# Designing a helical minibinder for alpha-SNAP

A surface that mixes oily side chains with charged ones poses a chemical problem. A binder can gain by sheltering nonpolar groups from water, but any charge it covers needs a new partner. Here the surface belongs to a segment of alpha-soluble NSF attachment protein (alpha-SNAP), and the binder is a helical protein of 88 residues.

Target sequence: MGRFTIAAKHHISIAEIFETELVDIEKAIAHYEQAADYYKGEESTSSANKCLLKVATYVAQLEQYQKAIEIYEQVGTNVMDSTLLKYSAKDYFFKAALCHFCVDMLNAKVSPN

Starting binder: SKEIKKKLKELKKSKKKFKKKLLKAVEDPDDEDLLDELMEYMKEFAKSMRKVKKSLENSPDATDEDVDEFQDILMDFQKFVKKLLKKL

Here is the predicted structure of the unmutated complex.
Amino acid sequence: MGRFTIAAKHHISIAEIFETELVDIEKAIAHYEQAADYYKGEESTSSANKCLLKVATYVAQLEQYQKAIEIYEQVGTNVMDSTLLKYSAKDYFFKAALCHFCVDMLNAKVSPN
Amino acid sequence: SKEIKKKLKELKKSKKKFKKKLLKAVEDPDDEDLLDELMEYMKEFAKSMRKVKKSLENSPDATDEDVDEFQDILMDFQKFVKKLLKKL
């Protein structure tokens, strides 16, 4: 097990504590992002994507839709060619489309005011 | 304006249909045909939303009540989607 994998797992453990026990979503996001970076450093794409999907879920809850879009589209593209994972790609692209729609709603709300 | 009220009614109808389909997606997340239907409902809702917005911005007949109703429709749906994304 490489040093980066060990570091990534520590960050996931910390993120889970913020997610469930302390309920501090912004800090959970930061630790999941750090874990994803460590997994990318080891070229562990599947594990990095799992962390990124956690990030996307939480940034969307914080109404940071553009960031969520970028993540969902990136992960969807990465898994699209896999016969086993292409149904997951459809789900990720749908979630990105929902986030695009949320951006459109925010823009419409500001304009009529 | 009668035209704006008609478009608002169509937008409400599209919202209701889309919400119903989204709730089904939470209950049956593996239904690929449902995802395709959801994309079509989203496109129709977005189109209807843009038509209302354009009418409100360009029509001299638009009232503050029309704008408020539009905003209420969008805010209601935004709250629903935000809650839905937590479950997906």

Every complex described here is a model, and every binding outcome is a prediction drawn from such models, not a measurement. Each variant adds one mutation to the reference, the leading binder at that point, which is initially the starting sequence.

## Along binder helices 2 and 3

Q: What is the effect of V to T at position 52, in helix 2?

A: Predicted binding is essentially unchanged, and the reference stays. Neither side chain holds a lasting contact with the target, so a similarly sized polar residue probably costs little. Elsewhere, binder E57 meets target V110, while binder F70 and Q71 let go of target A108 and K109.

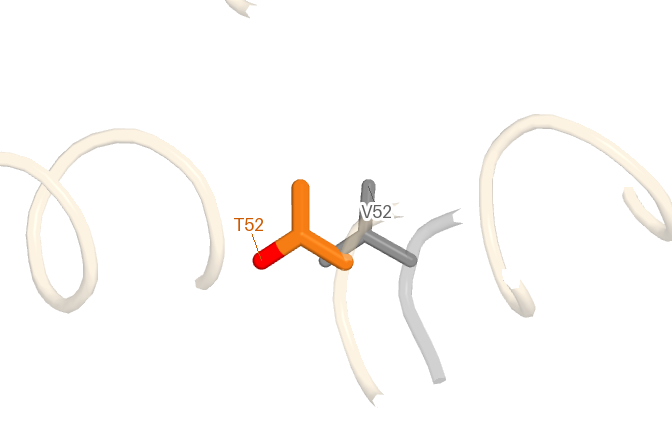
V to T at position 52, with the old side chain gray and the new one orange; no target residue, otherwise shown in blue, is near enough to draw. Here and below, any dashes link polar atoms that lie close in one sampled model; the discussion ignores those that don't recur across predictions.

Q: How does M to W at position 75, in helix 3, fare?

A: The calculation has no clear preference, so M stays. Neither residue engages the target consistently, and the large indole ring apparently finds no surface to cover.

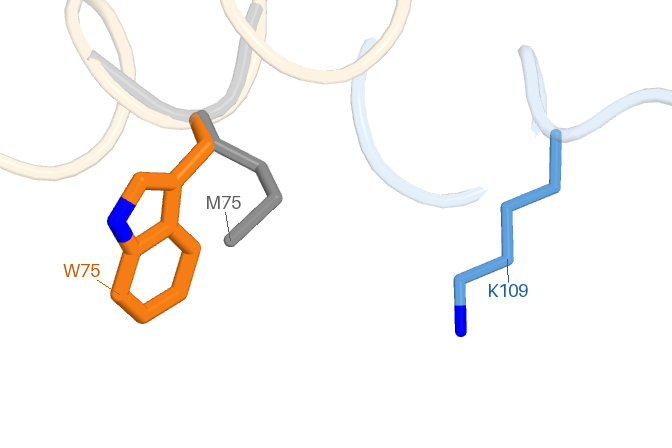
M to W at position 75, with target K109.

Q: What follows from V to E at position 81, in helix 3?

A: Predicted binding is reduced, and V is retained. Binder V81 rests against target C102, among the nonpolar L98, F101 and M105. The variant cannot be placed reliably on the target, so its contacts are unknown. A carboxylate would plausibly lose water here without finding a compensating partner.

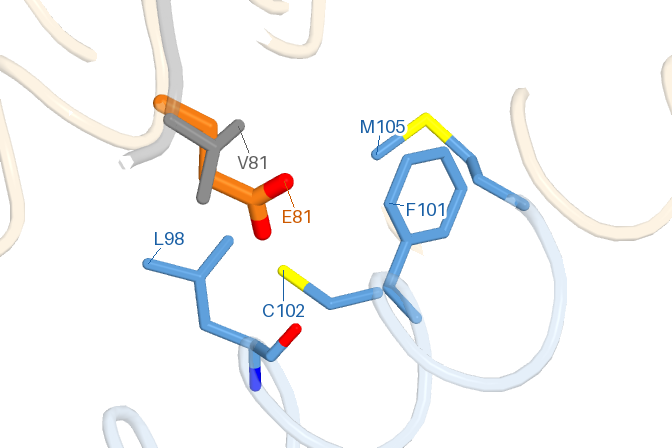
V to E at position 81, with target L98, F101, C102 and M105.

## The surface around target F94

Q: What does L to S at position 35, in helix 2, do?

A: The variant underperforms in silico and is dropped. Leucine lies against target K90 and F94, whereas serine offers only a hydrogen bond to K90. Binder M39 also loses target F94 and A97, and binder E32 loses its salt bridge to K90. The new bond seems poor payment for a side chain too short to cover F94.

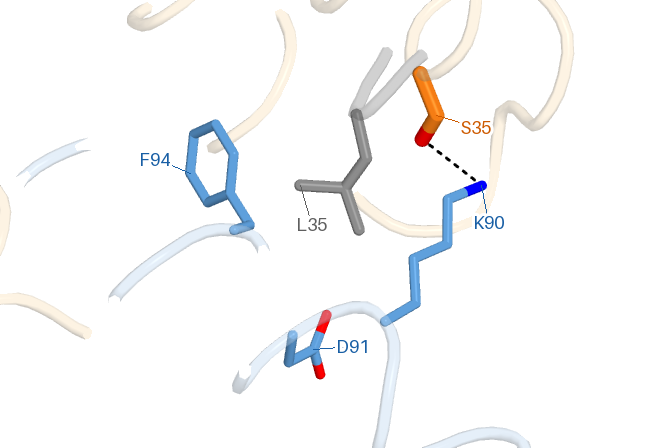
L to S at position 35, with target K90, D91 and F94.

Q: How does L to Y at position 38, in helix 2, compare?

A: It performs about as well as the reference in silico, and L stays. Both side chains touch target F94. Gains and losses elsewhere may cancel: binder L22 reaches target L98 and binder Q71 hydrogen-bonds to the backbone of target V110, but binder M39 leaves target F94 and A97, and binder M42 leaves L98.

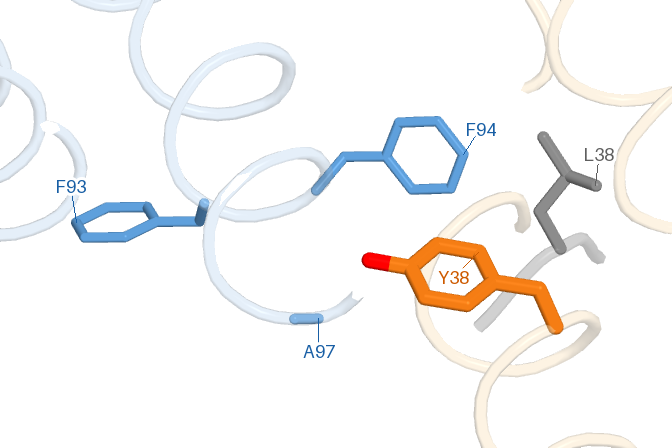
L to Y at position 38, with target F93, F94 and A97.

Q: What happens with M to A at position 42, in helix 2?

A: The mutation is predicted to destabilize the complex and is not kept. The long, flexible methionine spreads across target F94, A97, L98 and F101, while alanine only grazes F101. Binder L35 and M39 also lose F94. Other binder residues make new contacts, but these apparently cannot replace the side chain at the middle of this hydrophobic patch.

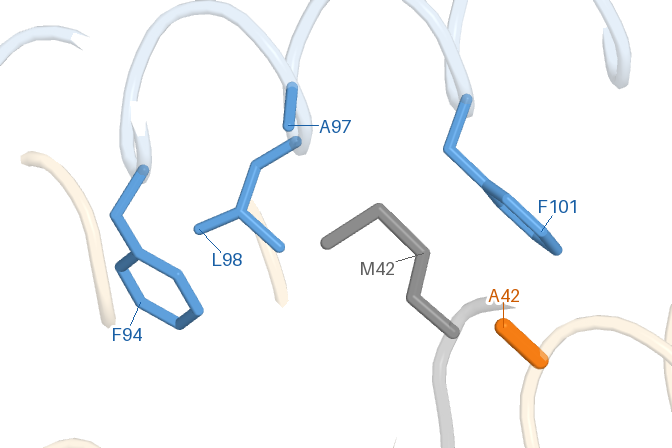
M to A at position 42, with target F94, A97, L98 and F101.

## The target's terminal loop and neighboring helix

Q: What comes of E to Y at position 57, in helix 2?

A: The calculation disfavors it, so E remains. Glutamate brushes target S111, and tyrosine makes equally faint contact with target P112 and N113. Binder Q71 loses target K109, but such small differences do not clearly explain the result.

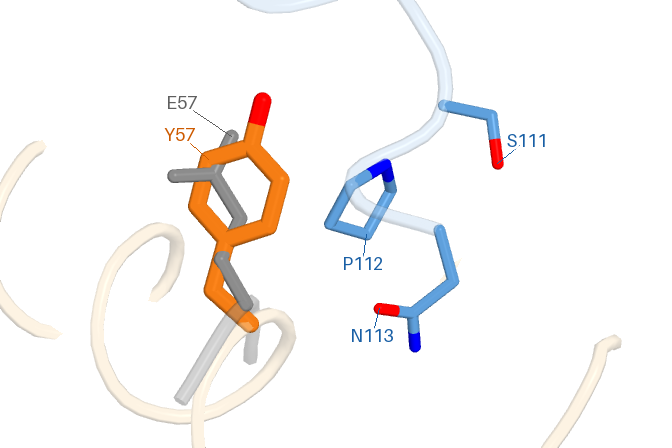
E to Y at position 57, with target S111, P112 and N113.

Q: How does F to L at position 70, in helix 3, turn out?

A: Predicted binding is reduced, and the reference stands. Binder F70 sits against target A108, and with leucine the model settles on no dependable arrangement. The ring may fill space or support the binder's helices in a way leucine cannot. The A108 contact alone is an unlikely explanation, since the position 52 variant loses it without penalty.

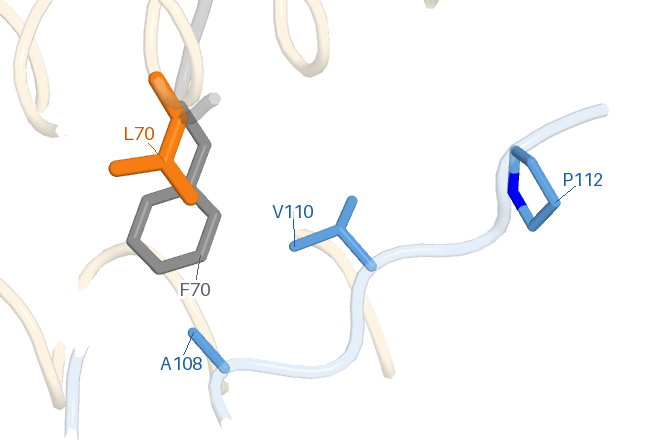
F to L at position 70, with target A108, V110 and P112.

Q: What is the result of L to F at position 38, in helix 2?

A: This variant underperforms in silico, and L is kept. Phenylalanine preserves the contact with target F94 and adds L98, while binder M39 loses F94 and binder Q71 loses target K109. Tyrosine is tolerated here, so ring size alone cannot be the cause, and the contacts leave the difference unexplained. Touching more of the target does not guarantee a better prediction.

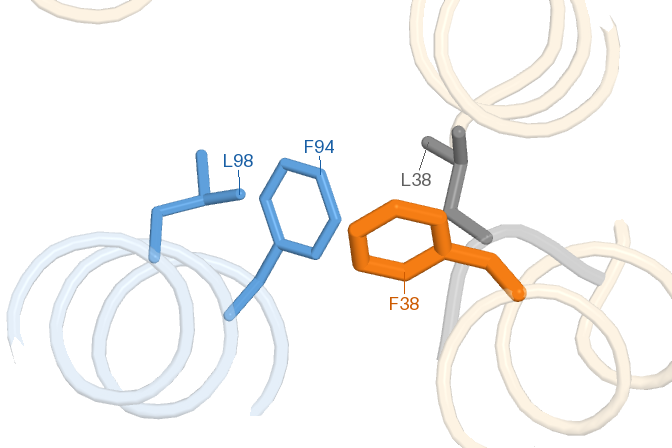
L to F at position 38, with target F94 and L98.

Q: What does A to K at position 46, in helix 2, bring?

A: Predicted binding is greatly improved, and this variant becomes the reference. Alanine touches only target F101. Lysine keeps that contact, extends along target D104 and forms a salt bridge with it. The likely advantage is its two-part chemistry: a hydrocarbon stem for the aromatic ring and a positive tip for the acid beside it. Binder F45, L74 and Q78 also gain contacts with target M105, A108 and C102, respectively, while binder L22 leaves target F94.

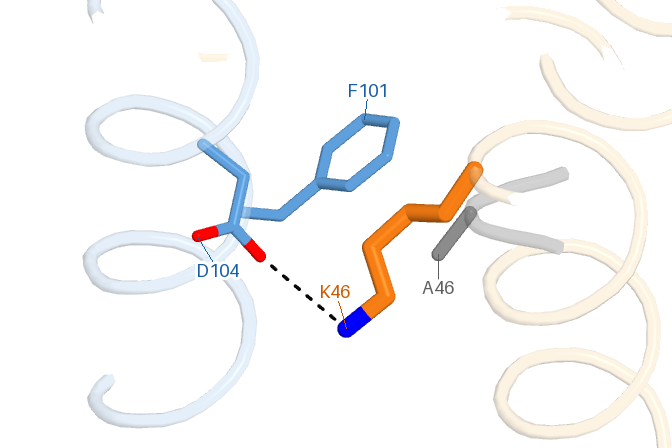
A to K at position 46, with target F101 and D104.

Q: What is the effect of L to H at position 74, in helix 3?

A: The calculation strongly disfavors it, and L stays. In the new reference, binder L74 nestles against target A108 and K109. The histidine variant yields no trustworthy model of the complex. A rigid, polar ring probably suits this snug spot less well than a branched hydrocarbon.

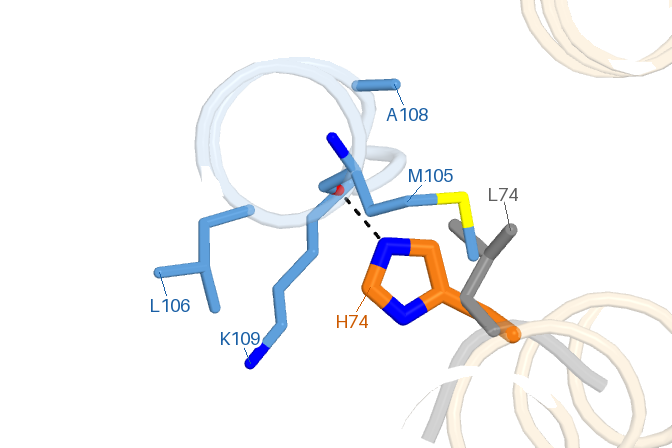
L to H at position 74, with target M105, L106, A108 and K109.

## Across the site, from target K90 to S111

Q: How does L to K at position 35, in helix 2, fare?

A: The mutation is predicted to stabilize the complex, so the reference now carries both K35 and K46. Like leucine, lysine lies against target K90 and F94, and it adds a salt bridge to target D91. Read alongside the serine variant, this suggests that a polar tip helps here when the chain beneath it is long enough to keep F94 covered.

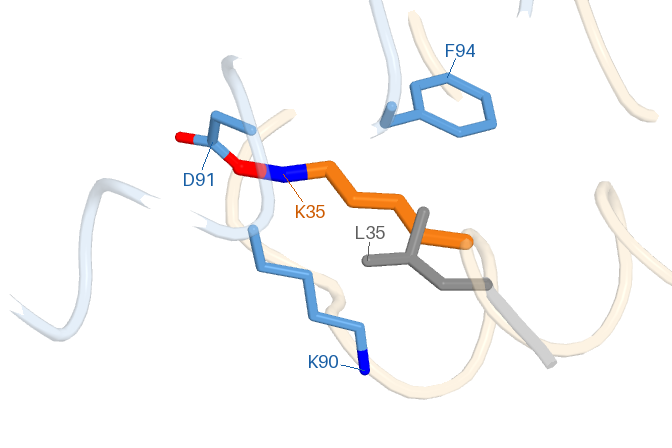
L to K at position 35, with target K90, D91 and F94.

Q: What follows from E to A at position 65, in helix 3?

A: Predicted binding is about the same, and the mutation is not adopted. Neither residue has a persistent partner on the target, so removing the charge presumably leaves the interface undisturbed.

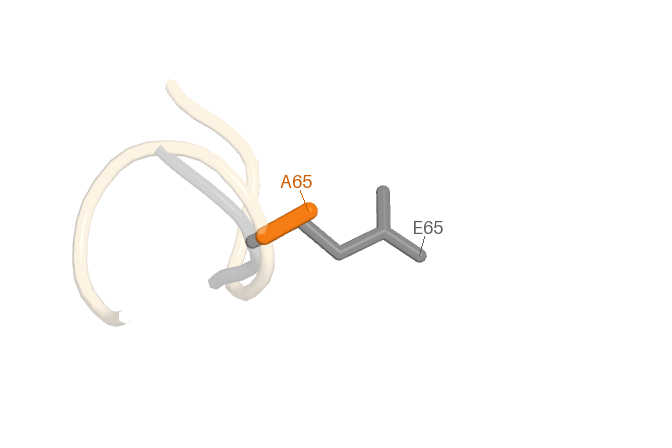
E to A at position 65, with no target residue near enough to draw.

Q: What happens with K to Y at position 53, in helix 2?

A: The variant underperforms by a wide margin in silico, and K remains. Binder K53 runs along target A108 and K109 and hydrogen-bonds to the K109 backbone. With tyrosine, the binder's placement becomes uncertain. A broad, stiff ring probably cannot reproduce the way a slender lysine reaches that backbone.

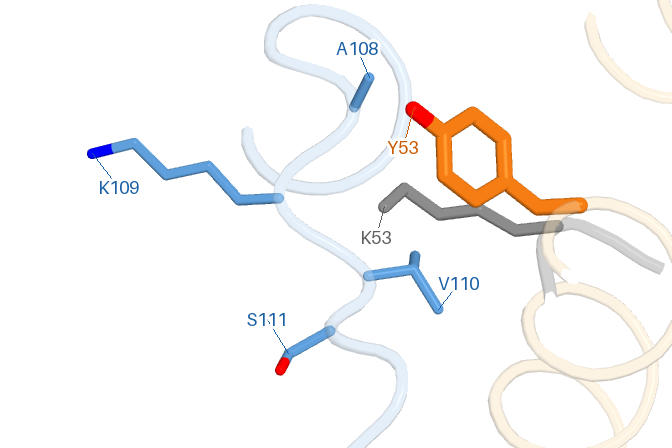
K to Y at position 53, with target A108, K109, V110 and S111.

Q: What does E to I at position 32, in helix 2, do?

A: Predicted binding is effectively unchanged, so E stays. In the reference, binder E32 sits near target D91, another negative charge. Isoleucine removes that pairing and touches target K90, while binder K82 picks up target Y65. The repulsion may be mild at this edge of the site, where water can screen it.

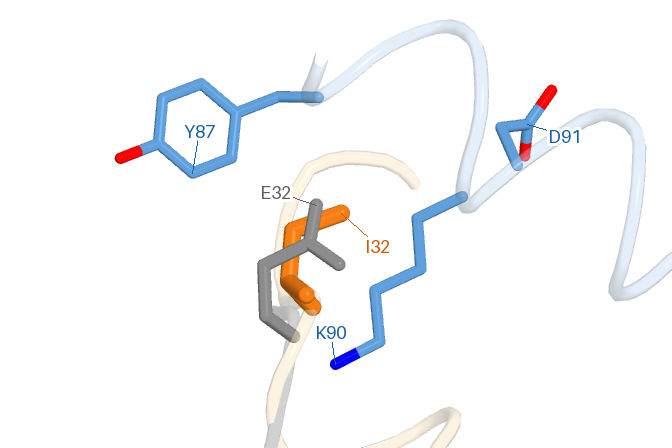
E to I at position 32, with target Y87, K90 and D91.

Q: How does F to L at position 45, in helix 2, compare?

A: It is disfavored by the calculation and set aside. Phenylalanine spans target F101 and M105, but leucine reaches only F101. Binder K46 also slips off F101, and binder M49 loses target D104 and A108. Despite some new contacts elsewhere, the smaller side chain appears to loosen the center of the interface.

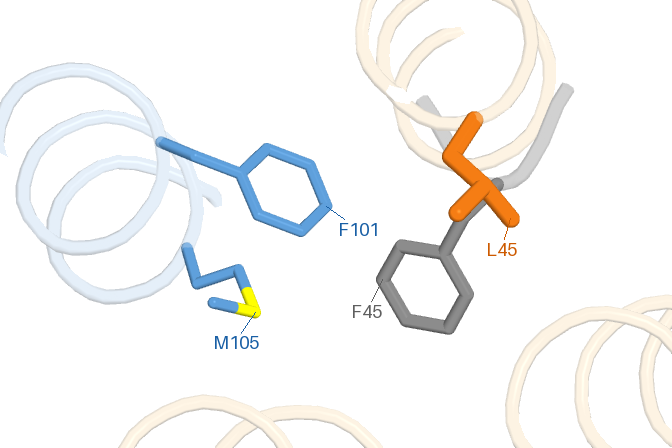
F to L at position 45, with target F101 and M105.

Q: What comes of E to R at position 32, in helix 2?

A: The calculation finds little difference, and the reference is retained. Arginine lies against target Y87 and K90 but forms no salt bridge with D91. Negative, nonpolar and positive residues all fare alike here, suggesting that this position contributes little.

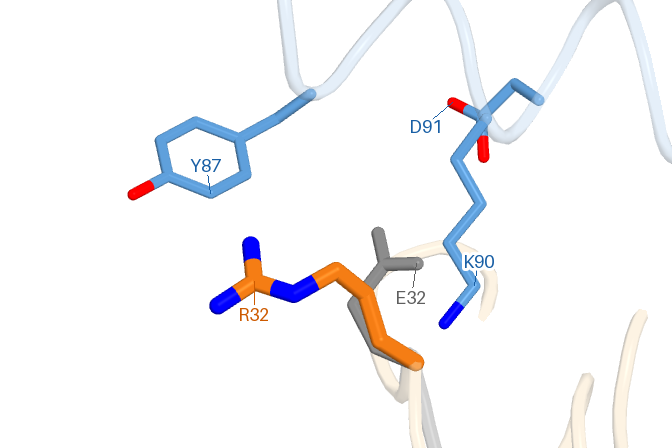
E to R at position 32, with target Y87, K90 and D91.

## The whole interface

The best design combines A to K at position 46 with L to K at position 35. It far outperforms the starting binder in silico, and its interface is modeled with confidence.

Final binder: SKEIKKKLKELKKSKKKFKKKLLKAVEDPDDEDLKDELMEYMKEFKKSMRKVKKSLENSPDATDEDVDEFQDILMDFQKFVKKLLKKL

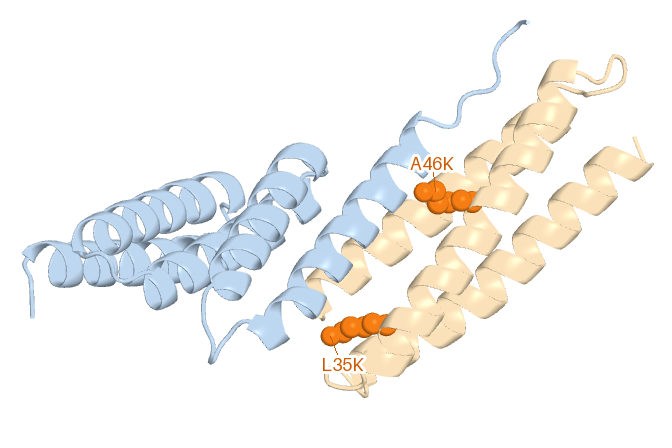
The final complex, with the target pale blue, the binder pale orange and the side chains that differ from the start shown as orange spheres.

The predictions favor a binder that covers the target's hydrophobic strip of F94, A97, L98, F101, C102 and M105. That calls for a long nonpolar side chain at binder position 42, an aromatic ring at 45 and an uncharged, oily residue at 81. Along the strip's border, they favor lysines at binder positions 46 and 35, whose stems lie against target F101 and F94 while their tips pair with target D104 and D91.

Toward the target's terminal loop, the calculation prefers binder K53, with its backbone hydrogen bond, together with F70 and L74. Binder positions 32, 52, 65 and 75 tolerate the substitutions tried but gain nothing from them.

The changes to avoid, on these predictions, are smaller side chains at binder positions 35, 42, 45 and 70, an acid at 81, histidine at 74, tyrosine at 53 or 57, and phenylalanine at 38. Charge is favored where it can reach an opposite charge while the nonpolar surface stays covered.